The target is the bacterial recombination-associated protein RdgC.

Target sequence: MTVGREFLTWLWFKSEERNGMIRIPGGSESEVVFVRRLVLEAGEGEYAETVVCQGLHADLKEGKEALRQGKKITAARLRMAHDKAEWEFTFKADRFHFQSMKLPSVAESEGEETDREGQILERIYLIEKAAGMMDQLFRSFLDLRLSDGWGNEQTRLQKWIAQANAD

Starting nanobody, numbered sequentially along the chain: EVQLVESGGGVVQPGGSLRLSCVASRITSSLEMVAWYRQTPGNQRDWLATIRGGDEIYYADSVKGRFTVSRDNAKNTVYLQMNSLRPEDTALYYCRDILRLYWGQGTLVTVSS

Structure prediction before any mutation:
């Protein structure tokens, strides 16, 4: 079990608790929402018990049930909005790896090399911004995890996991 | 909300200089990356230059050596200094906040005899 799995599980809790509104320093408005797909695992290697939750709403019920069974989130599809920019990507907990990232729109260009350079610079910045925001969220988690306040936060997290989420 | 305003455009003879300004109505961390573009009628916008963070500045080959970007954080302003202007530099010039996806209204630069 890595700290990244604890982080993603906690992040899902905070997202659900706050209806997606999570503060990321340096912006006027931030949103982090778990969408479409969750992967939860318990155990190690080939012996790991894995649950994959896909789709809307039903994922929440199955995901929380897996959490009640002691599984942790190992991968999640996230939608993250900061100011007017929106990203969507799969985040892998064990190595903090991003997959299938959809970037905010960049300036349109019809394909000259000079225009292409500008687009590349924008894409690099947007990728680095998303990674930086996830790092800031992880640092916030670590600060809390190592603080006197963790006991209370963990109690709230366990209570949230135990609660039935019937529609 | 942030609004970007370009200014400093005008009419100048070939070989002349102009300095454009891009001013944000509010200070935000989202102005970490600002790019300049220009557009002629009937054509797409062309990228000119980008300033990122402190002093990371990049230029398109077509303007390298003639245009210089700078920033004044106290005034929340990014500048485009244009030297050795040519008739093909005639265009509507825009600045863009990369994170907020804003375009300014543009400022017109005309280079003609």
């Amino acid at each position: 079990m890595t700290v990244g799995r604890e982080f993603l599980t906690w992040l899902w809790f905070k997202s659900e608790e706050r209806n997606g509104m999570i503060r990321i320093p340096g912006g006027s408005e931030s949103e982090v929402v778990f969408v479409r797909r969750l992967v939860l695992e318990a155990g190690e290697g080939e012996y790991a018990e894995t649950v994959v939750c896909q789709g809307l709403h039903a994922d929440l019920k199955e995901g929380k049930e897996a959490l009640r069974q002691g599984k942790k989130i190992t991968a999640a599809r996230l939608r993250m909005a900061h100011d007017k920019a929106e990203w969507e990507f799969t985040f892998k907990a064990d190595r903090f790896h991003f997959q299938s990232m959809k970037l905010p729109s960049v300036a349109e260009s019809e394909g000259e090399e000079t225009d292409r350079e500008g687009q590349i610079l924008e894409r690099i910045y947007l990728i680095e911004k998303a990674a930086g925001m996830m790092d800031q969220l992880f640092r916030s988690f670590l600060d809390l995890r190592l603080s006197d306040g963790w006991g209370n936060e963990q109690t709230r997290l366990q209570k949230w996991i135990a609660q039935a989420n019937a529609d | 909300e942030v609004q970007l305003v370009e200014s400093g455009g005008g009419v100048v003879q070939p070989g002349g200089s102009l300095r454009l300004s891009c001013v944000a109505s509010r200070i935000t961390s989202s102005l970490e990356m600002v790019a300049w573009y220009r557009q002629t009628p009937g054509n797409q916008r062309d990228w000119l230059a980008t300033i990122r963070g402190g002093d990371e500045i990049y230029y398109a080959d077509s303007v390298k050596g003639r245009f210089t970007v700078s920033r004044d954080n106290a005034k929340n302003t990014v500048y485009l200094q244009m030297n050795s202007l040519r008739p093909e530099d005639t265009a509507l010039y825009y600045c863009r906040d990369i994170l907020r996806l804003y375009w300014g209204q543009g400022t017109l630069v005309t280079v003609s005899s």

Nothing here has been measured; all structures and outcomes are computed predictions.

## Design 1: R52P

On this prediction, R52P would make binding much weaker. In the binder's CDR2, R52 lies against target Y125 and forms a salt bridge with E128. Proline has neither the reach nor the charge and also constrains the backbone, which may be why the variant finds no reliable placement.

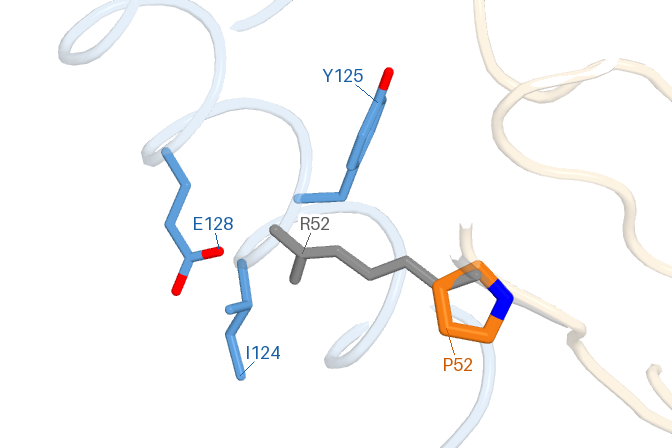
R52P overlaid on the parent pose near target I124, Y125 and E128, with the old side chain gray, the new one orange and target residues blue. The close-ups each come from a single predicted structure, whose polar contacts are dashed; some don't hold up in repeat predictions, and the text doesn't count them.

## Design 2: S29F

For S29F, in CDR1, the predicted verdict is an impaired binder. The serine only grazes target G26 and G27, and with phenylalanine the binding mode becomes uncertain. The ring may be too bulky here, though such faint contacts explain little.

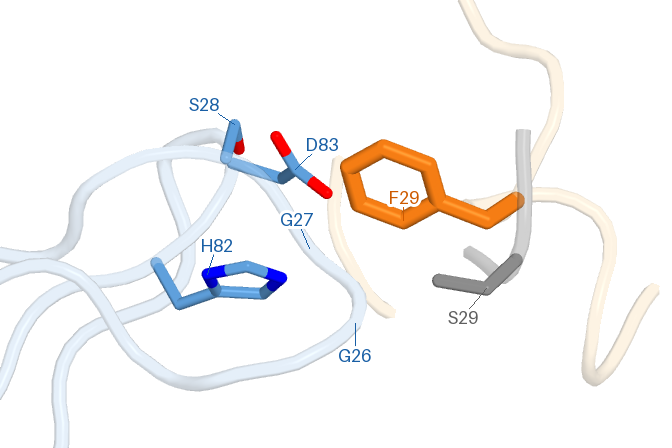
S29F beside target G26, G27, S28, H82 and D83.

## Design 3: S30D and L99F

With S30D and L99F, predicted engagement with the target fades. S30 in CDR1 just brushes target G26, whereas L99 in CDR3 rests against target W87 and K129. The variant cannot be placed with confidence, and either the added charge or the larger ring could be responsible.

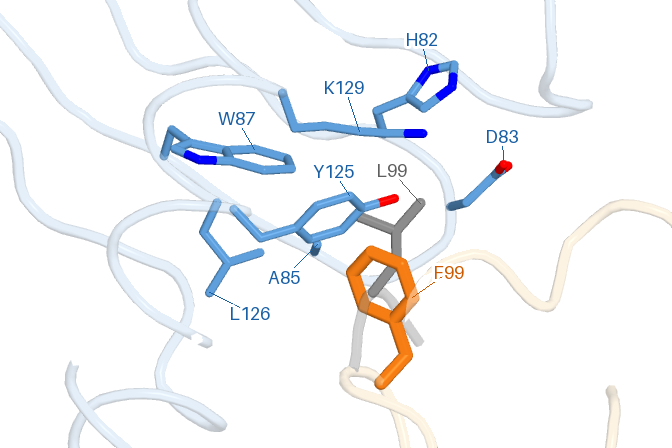
L99F among target H82, A85, W87, L126 and K129.

## Design 4: V34A

The V34A variant is predicted to bind more tightly than the starting nanobody and becomes the parent sequence. Neither side chain at this CDR1 position keeps a target contact, but the framework gains some: binder Y37 meets target G118, and binder Q44 leans on target T114 and hydrogen-bonds to its backbone. The effect is presumably indirect, perhaps a change in the nanobody's internal packing.

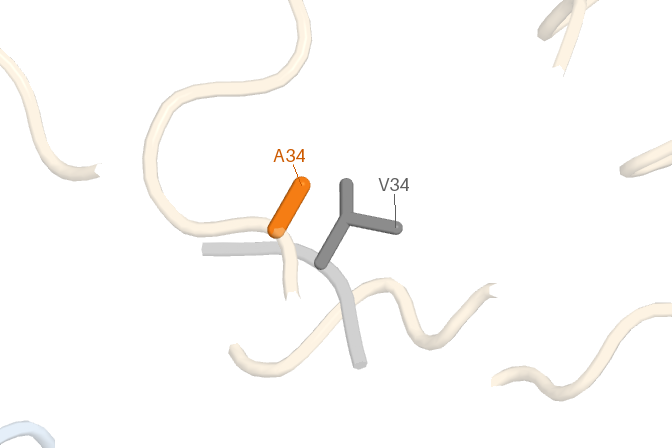
V34A, with no target residue near enough to draw.

## Design 5: R96E

R96E is predicted to weaken binding sharply. R96 in CDR3 forms a salt bridge with E122 on a target helix. Reversing the charge would put two carboxylates face to face, a likely reason that no dependable complex emerges.

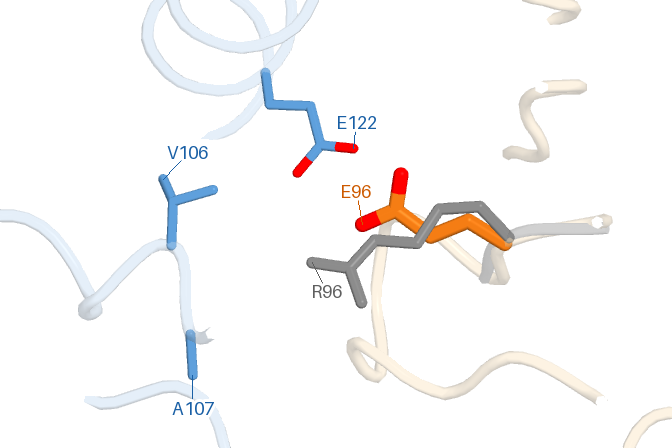
R96E overlaid on the parent pose near target V106, A107 and E122.

## Design 6: M33L and R100Y

The variant carrying M33L and R100Y is expected to associate far less readily than the parent sequence. M33 in CDR1 lies against target Y125 and K129, while R100 in CDR3 pairs with target D83. Leucine is branched and less pliable than methionine, and tyrosine cannot make the salt bridge. Either could account for the unresolved binding mode.

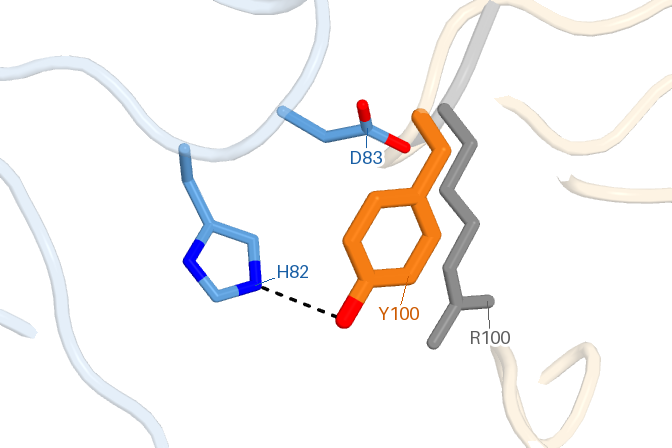
R100Y beside target H82 and D83.

## Design 7: Y58N

On this prediction, Y58N would make binding stronger, and it is carried forward. The CDR2 tyrosine only skims target Y125, whereas asparagine hydrogen-bonds to it. A short amide appears to suit this spot better than a loosely engaged ring, even though binder L99 loses touch with target K129.

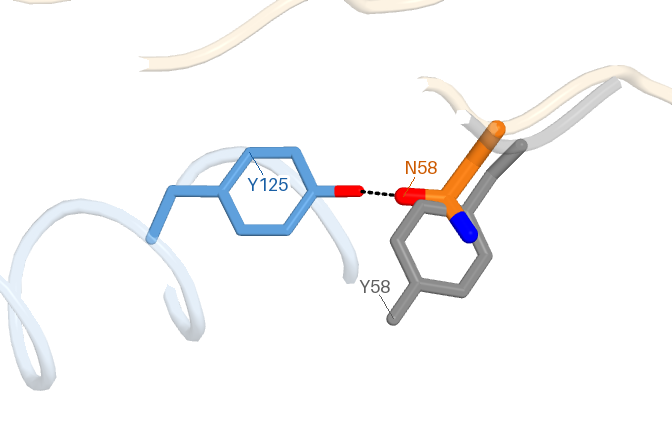
Y58N beside target Y125.

## Design 8: R100G

For R100G, the computed verdict is a severely impaired binder. Glycine removes the salt bridge to target D83, and the nanobody no longer docks convincingly. This single mutation suggests that the arginine anchors CDR3, although added backbone freedom may also contribute.

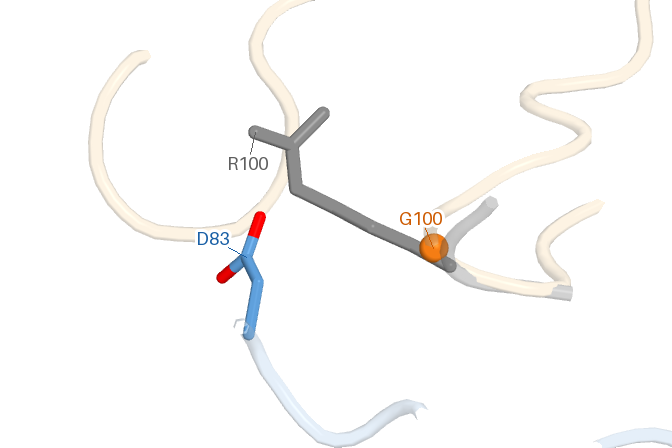
R100G overlaid on the parent pose beside target D83.

## Design 9: S29V and L101Q

With S29V and L101Q, predicted engagement intensifies, and both enter the parent sequence. Binder S29 has no persistent contact at this stage, but valine reaches target D83. In CDR3, L101 touches only target S105, while glutamine extends along P104, S105 and V106, a stretch that may suit its flexible, polar side chain. Binder R100 also gains a hydrogen bond to the target's D83 backbone. This design cannot divide the credit between the mutations.

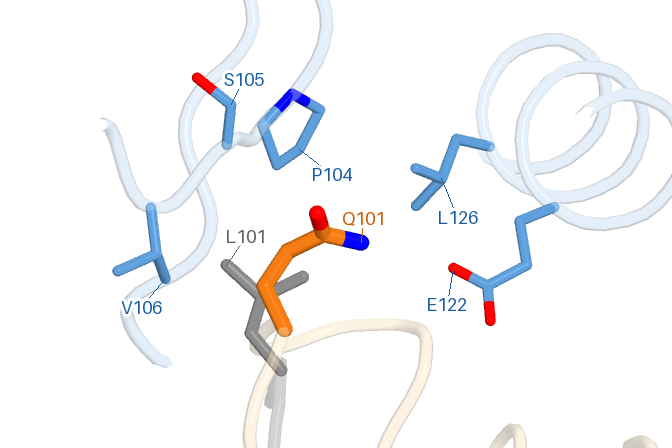
L101Q near target P104, S105, V106, E122 and L126.

## Design 10: I98K and L99R

The variant with I98K and L99R is modelled to bind much less tightly than the parent sequence. In CDR3, I98 sits against target E122 and L126, and L99 against target A85 and W87. The variant adopts a different pose, with K98 forming salt bridges to target E112 and E122 and R99 lying on target Y125. The new charge pairs apparently cannot repay the lost hydrophobic packing.

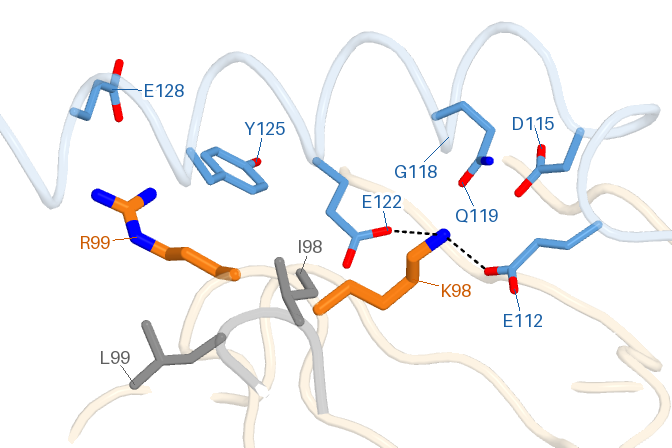
I98K and L99R near target E112, D115, E122, Y125 and E128.

## Design 11: S30N, I98V and Q101G

Together, S30N, I98V and Q101G are predicted to strengthen binding, and all three are kept. Binder position 30 has no lasting contact before or after. V98 retains the packing against target E122 and L126 and adds a backbone hydrogen bond to target S105, which G101 now hardly reaches. Binder R100 picks up target K84, while binder M33 lets go of target K129. Smaller side chains may let CDR3 settle closer, but no single mutation can be credited.

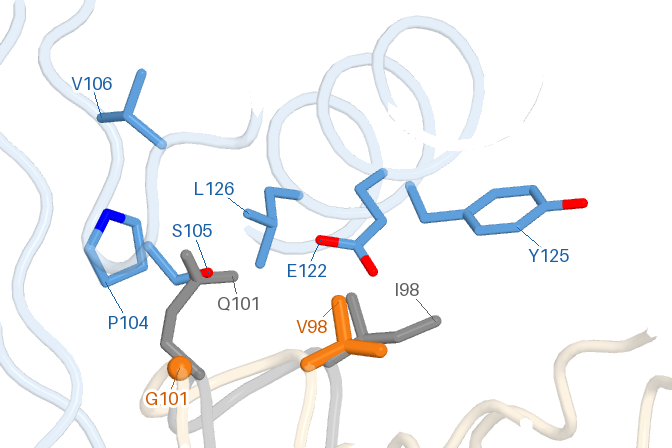
I98V and Q101G near target P104, S105, V106, E122 and L126.

## Design 12: L99A, R100E and G101L

With L99A, R100E and G101L, the nanobody is expected to associate far less readily. The pose shifts, and binder position 99 leaves target A85 and W87 for Y125 and a backbone hydrogen bond to K129. E100 pairs with target K129 but gives up arginine's hold on D83 and K84, placing a like charge near D83. L101 reaches target A85 and P104, while binder E32 trades its K129 salt bridge for contacts with target Y125. These new contacts seem poor substitutes.

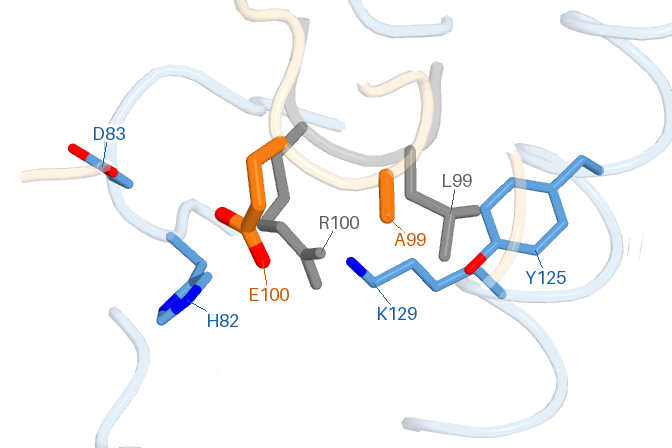
R100E and L99A near target H82, D83, Y125 and K129, with the parent overlaid on the new pose.

## Design 13: L99Y

On this prediction, L99Y would make binding much weaker. Tyrosine keeps leucine's contacts with target A85 and W87, reaches K129 and hydrogen-bonds to H82. Farther off, however, binder Y37 loses target G118, and binder Q44 loses its hydrogen bond to target T114. Accommodating the ring may lever the framework out of its seat.

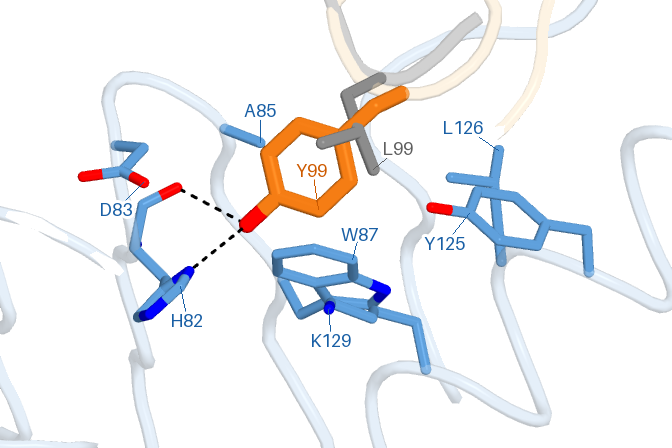
L99Y among target H82, A85, W87 and K129.

## Design 14: L99P

For L99P, the predicted verdict is an impaired binder. Proline touches target L126 in place of A85 and W87, and the hydrogen bonds from binder V98 to target S105 and from binder Q44 to target T114 disappear. Proline probably falls short of the strand residues and reshapes the neighbouring backbone.

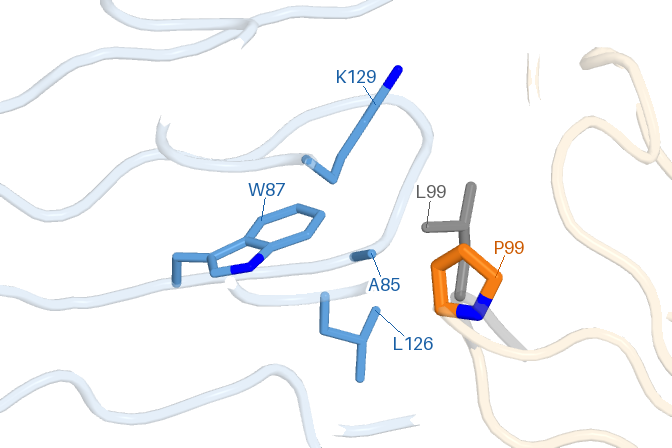
L99P near target A85, W87, L126 and K129.

## Design 15: E32L and V98Y

With E32L and V98Y, predicted engagement falls steeply. E32 in CDR1 forms a salt bridge with target K129 that leucine cannot make, and tyrosine may overfill the space V98 occupies by target S105, E122 and L126. No trustworthy pose is available to separate these explanations.

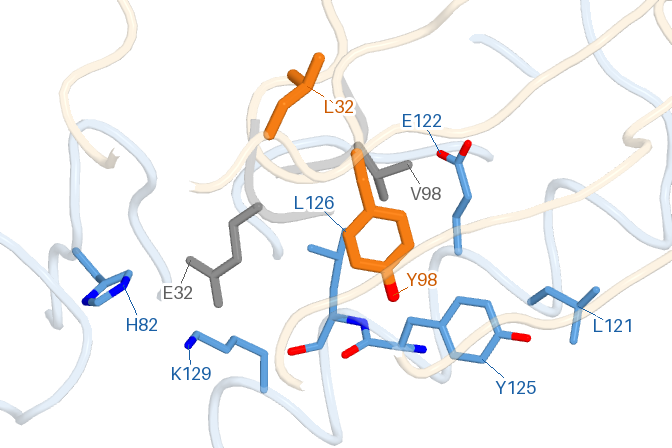
V98Y and E32L overlaid on the parent pose near target H82, E122, Y125, L126 and K129.

## Design 16: E32Q

The E32Q variant is computed to bind much less tightly than the parent sequence. Glutamine keeps roughly the same shape and would relieve the repulsion from target D83, but it forfeits the salt bridge to target K129. Docking becomes uncertain, suggesting that this attraction outweighs the repulsion.

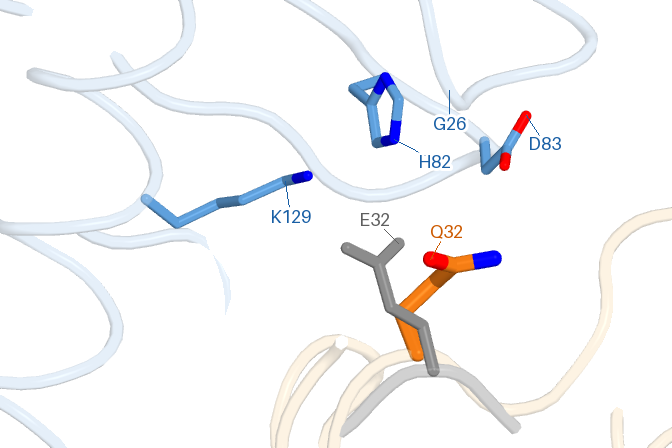
E32Q overlaid on the parent pose near target G26, H82, D83 and K129.

## Design 17: R96S and V98T

R96S with V98T is predicted to weaken binding greatly. Serine cannot reproduce arginine's packing and salt bridge with target E122. Threonine matches valine's shape but would bring a hydroxyl toward the nonpolar target L126. The complex is poorly defined, and although losing R96 fits the R96E result, V98T may share the blame.

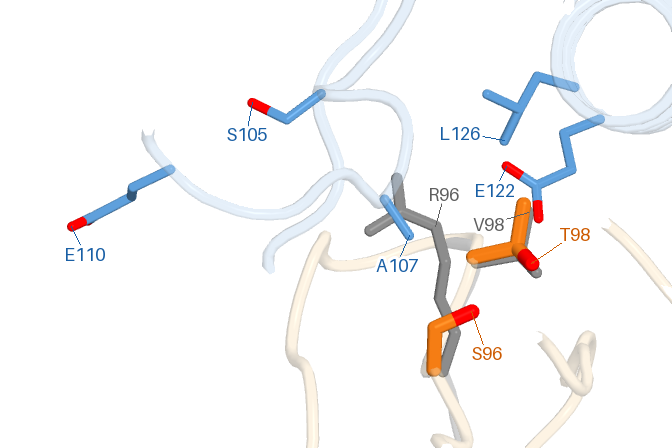
V98T and R96S near target S105, A107, E110, E122 and L126.

## Design 18: V29S and L99P

The variant with V29S and L99P is expected to associate far less readily than the parent sequence. Serine turns valine's glancing contact with target D83 into a hydrogen bond, while proline again abandons target A85 and W87 for L126. Binder N58 and R96 gain contacts with target L121 and A107, respectively, but the framework loses its Y37 contact with target G118 and its Q44 hydrogen bond to target T114. The drop exceeds that of L99P alone, hinting that valine is preferable at 29 for reasons the contacts leave unclear.

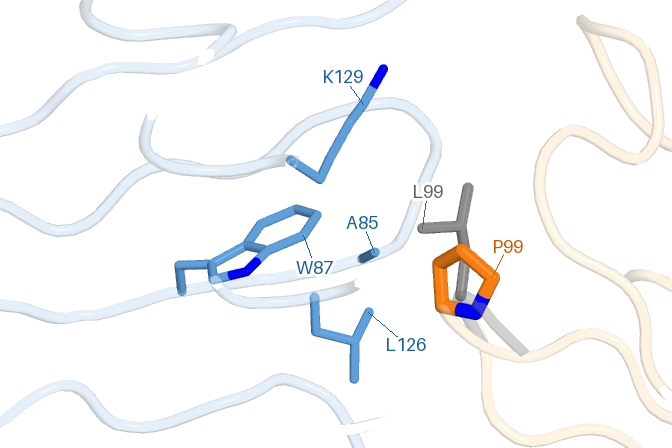
L99P in the double mutant, near target A85, W87, L126 and K129.

## What the predictions favor

The best sequence is design 11, which carries S29V, S30N, V34A, Y58N, I98V and L101G relative to the start and is predicted to bind far better.

Final sequence: EVQLVESGGGVVQPGGSLRLSCVASRITVNLEMAAWYRQTPGNQRDWLATIRGGDEINYADSVKGRFTVSRDNAKNTVYLQMNSLRPEDTALYYCRDVLRGYWGQGTLVTVSS

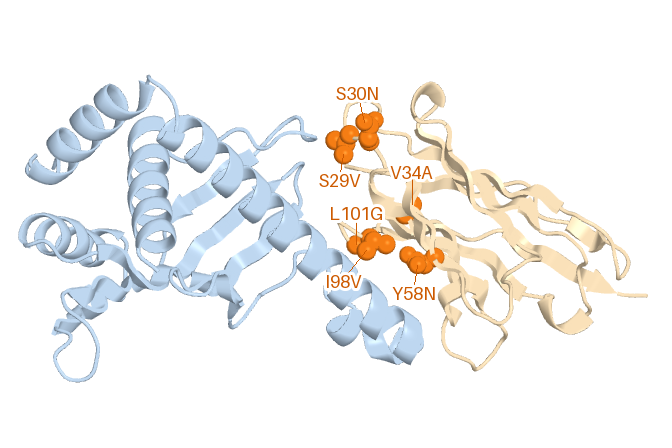
The final complex, with the target pale blue, the binder pale orange and side chains that differ from the start as orange spheres.

The predictions favor a binder that complements the charges on RdgC's helical face: arginine at 52 for target E128, arginine at 96 for target E122, and glutamate at 32 for target K129. Arginine is also preferred at 100, against the target's D83 and K84 loop. Every design that replaces one of these four fares much worse.

Nearby, modest hydrophobic side chains do best, with valine at 98 against target E122 and L126, and leucine at 99 against target A85 and W87. Binder M33, T50 and R52 surround target Y125, with N58 supplying a hydrogen bond. The framework is part of the interface too, as binder Y37, Q44, R45, W47 and W103 engage the target between G111 and E122. Alanine is favored at 34, apparently indirectly, while V29, N30, V98 and G101 come from combined mutations.

The predictions argue against neutralizing or reversing the key charges, proline at 52 or 99, aromatic rings at 29, 98 or 99, and positive charges at 98 and 99 together. An extra local hydrogen bond or salt bridge appears to be a poor trade when it unseats CDR3 or the framework.